# Side-chain swaps in a nanobody against ribosomal protein bL25

This site posed a mixed chemical problem: a binder had to cover exposed nonpolar side chains on a β-sheet while accommodating nearby charges and the polar backbone of glycine-containing loops. The target was large ribosomal subunit protein bL25 from Pseudomonadota. All structures and outcomes here were predicted by a model, and none was measured.

Target sequence: MLTINATVRKEQGKGASRRLRVANRFPAIVYGGNEEPIAIDLDHNEVINQEHKSEFYADFVNLVIDGKATKVKVKAVQRHEYKPKITHIDFLRA

Starting nanobody (VHH): QVQLVESGGGVVQPGRSLRLSCAASGFTSDRAIEGWYRQAPGKQRELVAYIVTTDPFTRYADSVKGRFTISRDNSKNTMYLQMNSLKPEDTAVYYCARIELTPDLNLYWGQGTQVTVSS

This is the structural model for those sequences.
Amino acid sequence: MLTINATVRKEQGKGASRRLRVANRFPAIVYGGNEEPIAIDLDHNEVINQEHKSEFYADFVNLVIDGKATKVKVKAVQRHEYKPKITHIDFLRA
Amino acid sequence: QVQLVESGGGVVQPGRSLRLSCAASGFTSDRAIEGWYRQAPGKQRELVAYIVTTDPFTRYADSVKGRFTISRDNSKNTMYLQMNSLKPEDTAVYYCARIELTPDLNLYWGQGTQVTVSS
């Protein structure tokens, strides 16, 4: 089971998204279970390095959000139209 | 601009039903999480239920499972909450919310509709 670190996203909107891209990060959402959806952000290089592994899509991922681990499945990946960049991920809680 | 308009609140006796509606407009992306939250006097706002607009995925708070049903009519961009077997503890202001599943992740709230369950 792969481990990916994440940070709870404090700010949302167009300006906040631009600041994430400058920092080579991208937004994601965690939903499912009996809990509220949580907006997070992830380091692009960390995720890309893990994404090529078959486990990333076929197995659960240990998502560590501000130090707290949550078991999730990658539900959807949104990508840039013509750059090799991930723009958003949906994670579904186990 | 995204706007959310709730309707359907009211005063009802315990054991009765209400159906809340939330009409969404002004959005540019169909990918969203839409949900119902409630806030009783002196309490924090809490999740009731949510639905993913592009996937028949739904989730409920434990306190409403089996009594409440969330649904969405995508042709009308309207989300519903069918509330059956209402209890006095369901008394609250009910808010609809929309989280757009785009890189901006914008969150929008409605103004709220009062639900009061009392004899």

Numbering runs sequentially along each chain, without an antibody scheme. Target residues are marked as such, and all others belong to the binder. Each candidate was made from the best design so far, the incumbent, and compared with it.

## 1. Asp55→Glu

Asp55 in CDR2 formed a salt bridge with target Lys75. The variant's predicted affinity was similar to that of the start, which remained the incumbent. Glutamate kept the bridge, and its extra reach apparently added little.

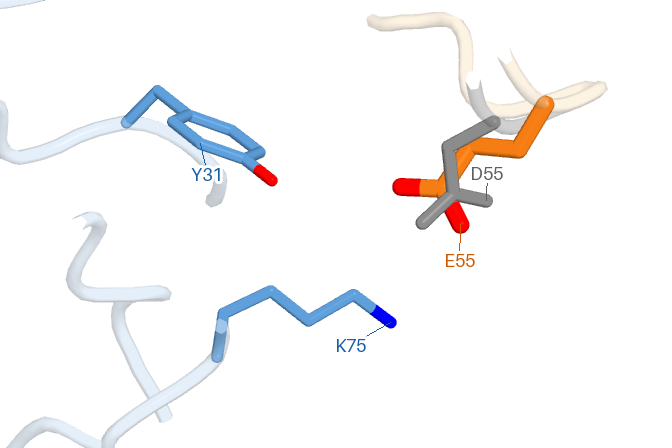
Asp55→Glu beside target Tyr31 and Lys75, with the old side chain gray, the new one orange and target residues blue. These views use one predicted model apiece and draw its polar contacts as dashes; only those that persist from model to model count as bonds in the text.

## 2. Val52→Ile

Val52 in CDR2 rested against target Tyr31. When isoleucine was introduced, the prediction was essentially no change in binding, and the incumbent stayed. The larger side chain met the same ring and found no new partner.

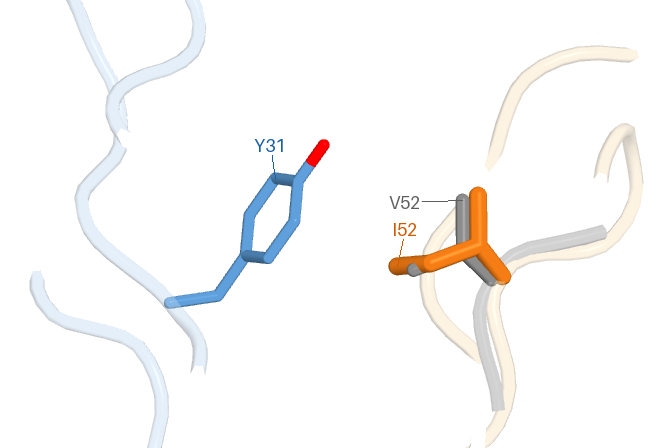
Val52→Ile beside target Tyr31.

## 3. Asp55→Glu + Thr102→Asn

Asp55 paired with target Lys75, while Thr102 in CDR3 only grazed target Gln78 and His88. With both swaps in place, predicted binding was stronger, and this candidate became the incumbent.

Both positions kept their contacts, and Pro103 gained one with target His88. Since Glu55 alone had been neutral, the gain probably came from Asn102 or the combination, perhaps through a shift in CDR3.

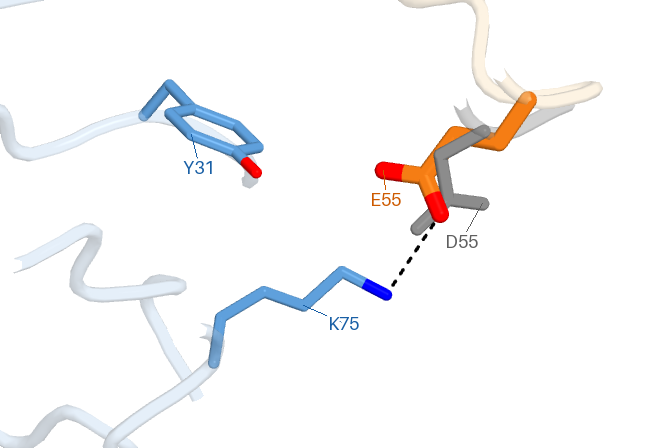
Asp55→Glu with target Tyr31 and Lys75.

## 4. Tyr50→Ala + Glu55→Ser

Tyr50 in CDR2 lay against target Tyr31 and Pro37 and hydrogen-bonded to the backbone of target Gly32 and Glu35. Glu55 paired with target Lys75. This candidate's predicted affinity was far lower, and it was dropped.

It could not be placed on the target with confidence, so its contacts were unknown. Losing tyrosine's ring and hydroxyl was a plausible cause, although neither swap was tested alone.

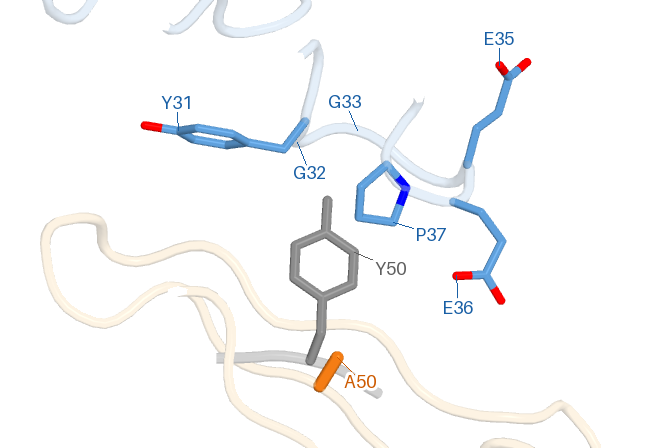
Tyr50→Ala with target Tyr31, Gly32, Glu35 and Pro37.

## 5. Asn102→Phe

Asn102 made only marginal contact with target Gln78 and His88. Introducing phenylalanine impaired predicted binding, so asparagine stayed.

The ring settled against target Gln78, while the backbone hydrogen bond of Leu101 switched from target Gln78 to target His88. Framework hydrogen bonds to target Asn34 also disappeared, suggesting that the added bulk disturbed how the binder sat.

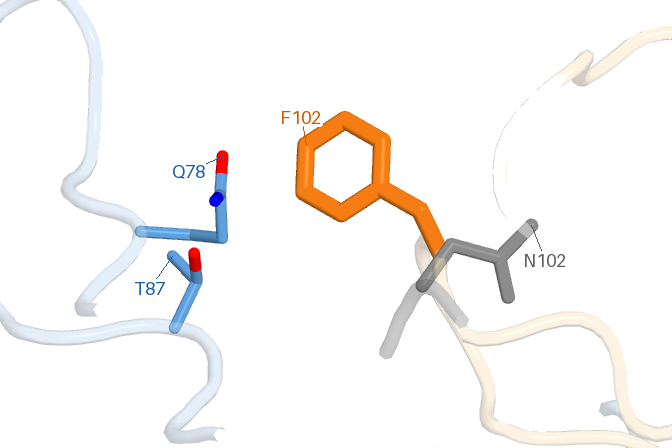
Asn102→Phe near target Gln78 and Thr87.

## 6. Arg59→Gln + Leu107→Ser

Arg59 in CDR2 touched target Gly32 and hydrogen-bonded to the backbone of target Gly33. Leu107 in CDR3 brushed target Gln12. With these swaps, modelled binding was stronger, and both were carried forward.

Gln59 kept arginine's contacts and also engaged target Asn34, including its backbone. The Tyr60 backbone now hydrogen-bonded to that asparagine in place of Asp62 and Lys65, while Ser107 remained peripheral. A closer fit of the shorter amide to the target loop was a likely contributor.

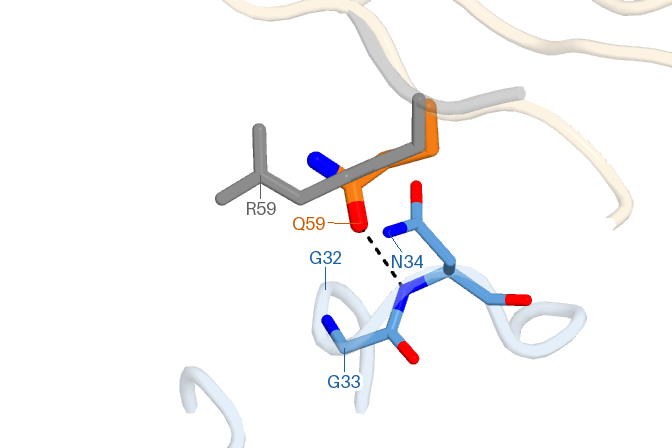
Arg59→Gln beside target Gly32, Gly33 and Asn34.

## 7. Gln59→Tyr

Gln59 hydrogen-bonded to the backbone of target Gly33 and Asn34. Computed affinity for the tyrosine variant was far lower, and the incumbent stood.

Tyrosine leaned on target Asn34 and Glu35 but made neither bond, and Tyr37, Leu47 and Tyr50 lost packing against the same loop. New contacts elsewhere apparently could not compensate.

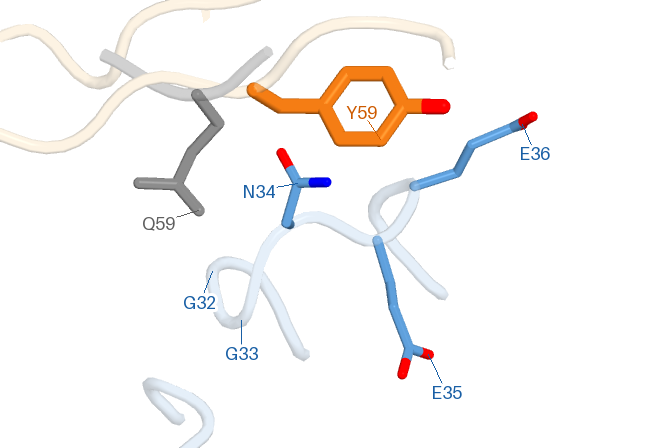
Gln59→Tyr along the target loop from Gly32 to Glu36.

## 8. Ile33→Thr

Ile33 in CDR1 packed against target Tyr31 and Pro37. When threonine was introduced, the predicted verdict was severe impairment, so isoleucine was retained.

Thr33 reached only the proline, and Tyr37 lost contact with target Glu36. The smaller, more polar side chain probably left this nonpolar patch poorly covered.

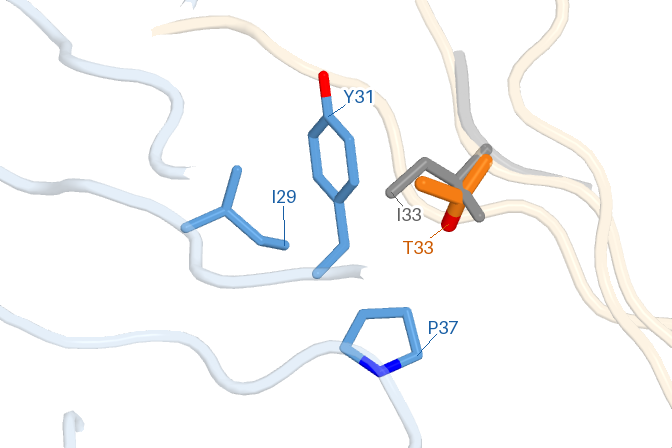
Ile33→Thr with target Ile29, Tyr31 and Pro37.

## 9. Gln59→Arg

This swap returned arginine to the position where glutamine bonded to the backbone of target Gly33 and Asn34. With it in place, predicted binding was weaker, and Gln59 stayed.

Arginine engaged only target Gly33, and the bond from Tyr60 to target Asn34 vanished. Because Ser107 was still present, this comparison isolated a benefit from glutamine.

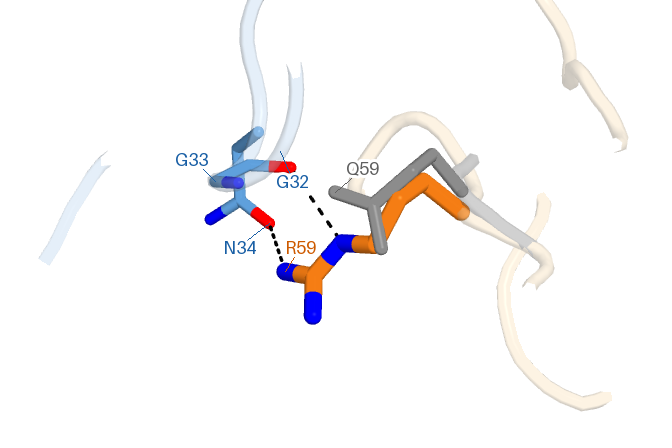
Gln59→Arg beside target Gly32, Gly33 and Asn34.

## 10. Tyr50→Leu + Asn102→Arg

Tyr50 contacted target Tyr31 and Glu35 through Pro37 and bonded to the loop's backbone. Asn102 skimmed target Gln78 and His88. Predicted affinity was lower, and neither swap was kept.

Leu50 touched only target Pro37, Arg102 stayed marginal, and the Glu55 salt bridge was lost. Leucine's inability to replace the hydroxyl's bonds offered one explanation, but a cost from arginine could not be excluded.

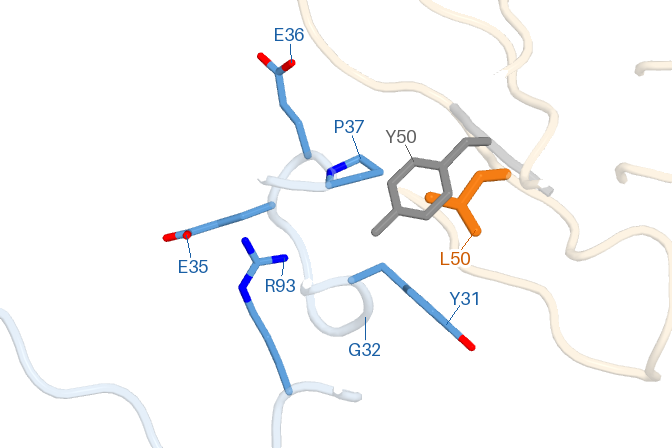
Tyr50→Leu with target Tyr31, Gly32, Glu35, Glu36 and Pro37.

## 11. Val52→Leu

Val52 still sat against target Tyr31. Introducing leucine improved predicted binding, making this candidate the incumbent.

Leucine had the same partner, so the contacts alone did not explain the gain. Since the equally large isoleucine had been neutral in an earlier background, shape may have mattered more than size.

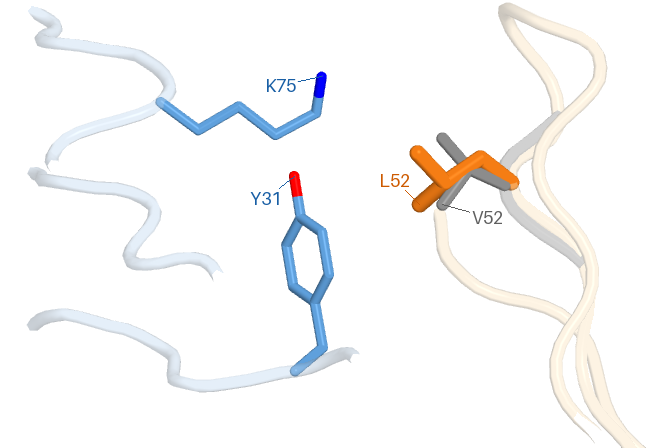
Val52→Leu near target Tyr31 and Lys75.

## 12. Leu101→Val + Asp104→Ser

In CDR3, Leu101 touched target Ile29, and its backbone bonded to target Gln78. Asp104 lay against target Gly13 and Lys14 and hydrogen-bonded to target Ser17 and, backbone to backbone, target Gly13. With both swaps, predicted binding was about the same, and the incumbent remained.

The backbone bonds survived, while these residues lost contact with target Ile29, Lys14 and Ser17. Ile33 now reached target Ile29, possibly compensating.

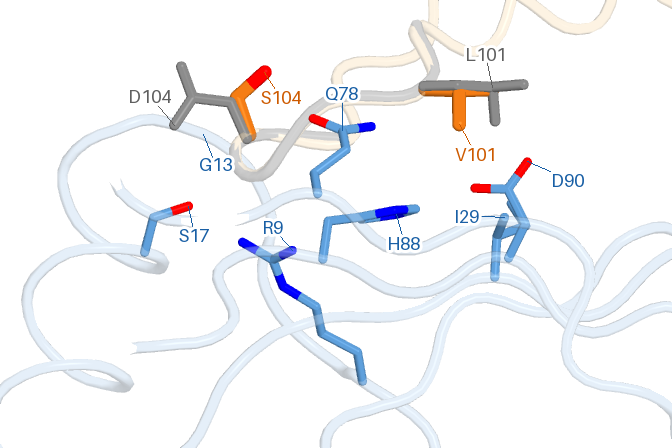
Leu101→Val + Asp104→Ser with target Gly13, Ser17, Ile29 and Gln78.

## 13. Asp104→Asn

Asp104 placed a negative charge near target Gly13, Lys14 and Ser17. The amide variant had similar computed affinity and was not adopted. It lost the bond to target Ser17 but kept the backbone bond to target Gly13, suggesting that the carboxylate was dispensable.

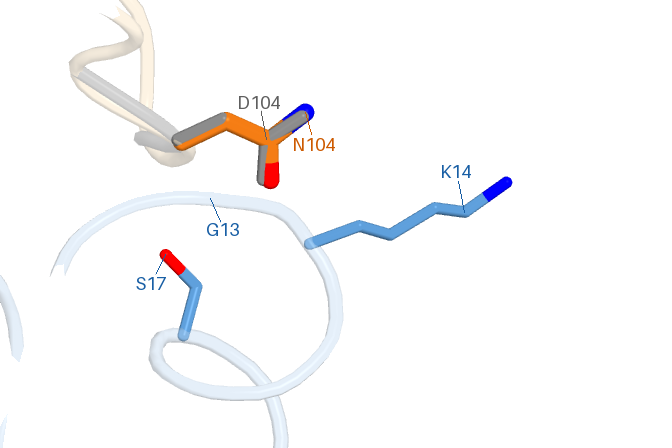
Asp104→Asn beside target Gly13, Lys14 and Ser17.

## 14. Tyr50→Trp + Leu105→Ile

Tyr50 packed against target Tyr31, Glu35 and Pro37 and bonded to the loop's backbone. Leu105 in CDR3 covered target Pro27, Ile29 and His88. Together, the swaps greatly impaired predicted binding and were discarded.

Trp50 touched target Tyr31 and Gly32 without tyrosine's hydrogen bonds, Ile105 lost target Pro27, and Gln59 lost much of its hold on the loop. The bulkier ring may have displaced that loop, although either swap could have contributed.

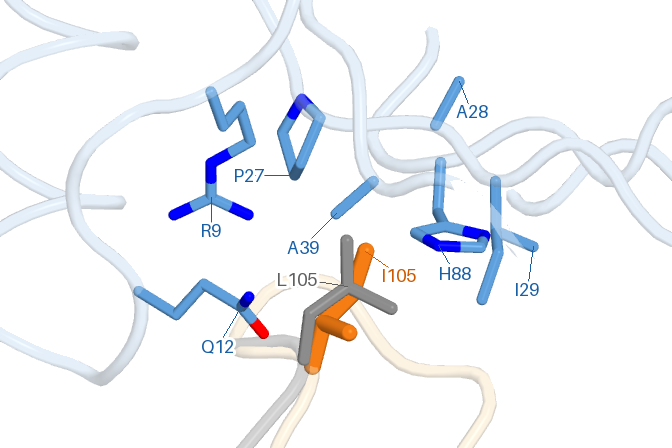
Leu105→Ile among target Pro27, Ile29, Ala39 and His88.

## 15. Glu55→Gln + Asp104→Gln

Glu55 bridged to target Lys75, and Asp104 contacted target Gly13, Lys14 and Ser17. With both acids replaced, modelled binding was about the same, leaving the incumbent unchanged.

Gln55 scarcely reached the lysine, and Gln104 kept its backbone bond but lost target Ser17. Neither charge seemed essential, perhaps because water competed for these polar contacts.

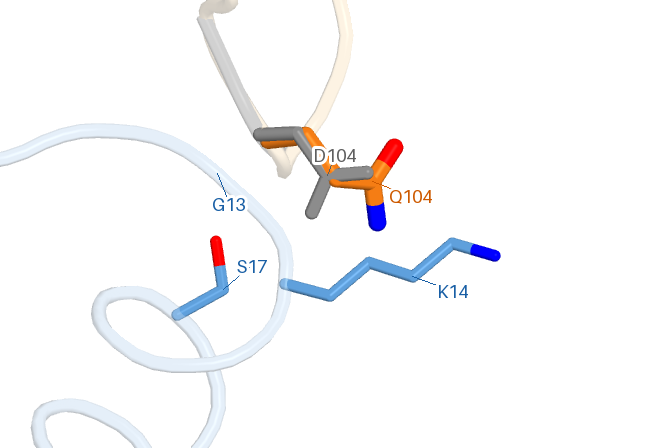
Asp104→Gln beside target Gly13, Lys14 and Ser17.

## 16. Pro103→Glu

Pro103 in CDR3 rested on target Thr87 and His88, with its backbone bonded to target Arg9 and Ser17. The variant's predicted affinity was higher, and it became the incumbent.

Of those contacts, Glu103 kept only target Thr87, and Asp104 let go of target Gly13 and Lys14. However, Leu101 gained target His88 and Leu105 gained target Ala39. Removing proline's constraint may have let the leucines seat better. Nearby positive charges might also have suited glutamate, though it formed no salt bridge.

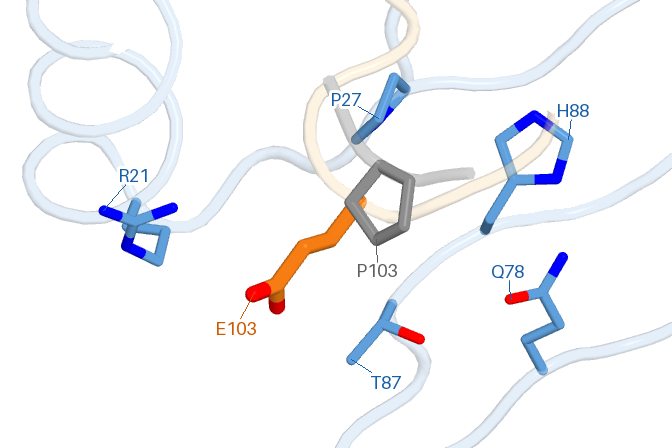
Pro103→Glu with target Arg21, Pro27, Gln78, Thr87 and His88.

## The resulting design

The best design overall carried Val52→Leu + Asp55→Glu + Arg59→Gln + Thr102→Asn + Pro103→Glu + Leu107→Ser. Its predicted binding was far stronger than the start's, and its interface was modelled with confidence.

Final sequence: QVQLVESGGGVVQPGRSLRLSCAASGFTSDRAIEGWYRQAPGKQRELVAYILTTEPFTQYADSVKGRFTISRDNSKNTMYLQMNSLKPEDTAVYYCARIELNEDLNSYWGQGTQVTVSS

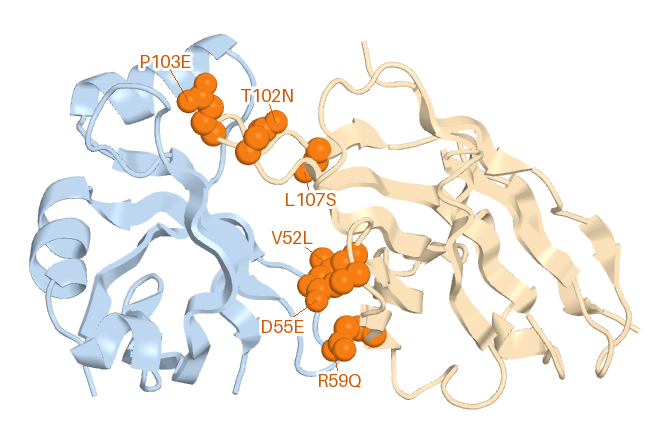
The final complex, with the target pale blue, the binder pale orange and side chains differing from the start as orange spheres.

## What this target wanted from a binder

The predictions favored nonpolar cover around target Tyr31 and Pro37, supplied by Ile33, Tyr50 and Leu52. They also favored hydrogen bonds to the intervening loop's backbone, from tyrosine at 50 and glutamine at 59. Arg31, paired with target Asp90, and Phe57, against target Tyr31 and Leu92, were part of the interface but were never varied.

In CDR3, the favored arrangement had Asn102 and Glu103 between leucines at 101 and 105 that lay on the sheet. Positions 55 and 104 tolerated neutral polar side chains. The predictions argued against threonine at 33, tyrosine or arginine at 59, and phenylalanine at 102. They also disfavored every candidate that replaced Tyr50, although each of those carried a second swap.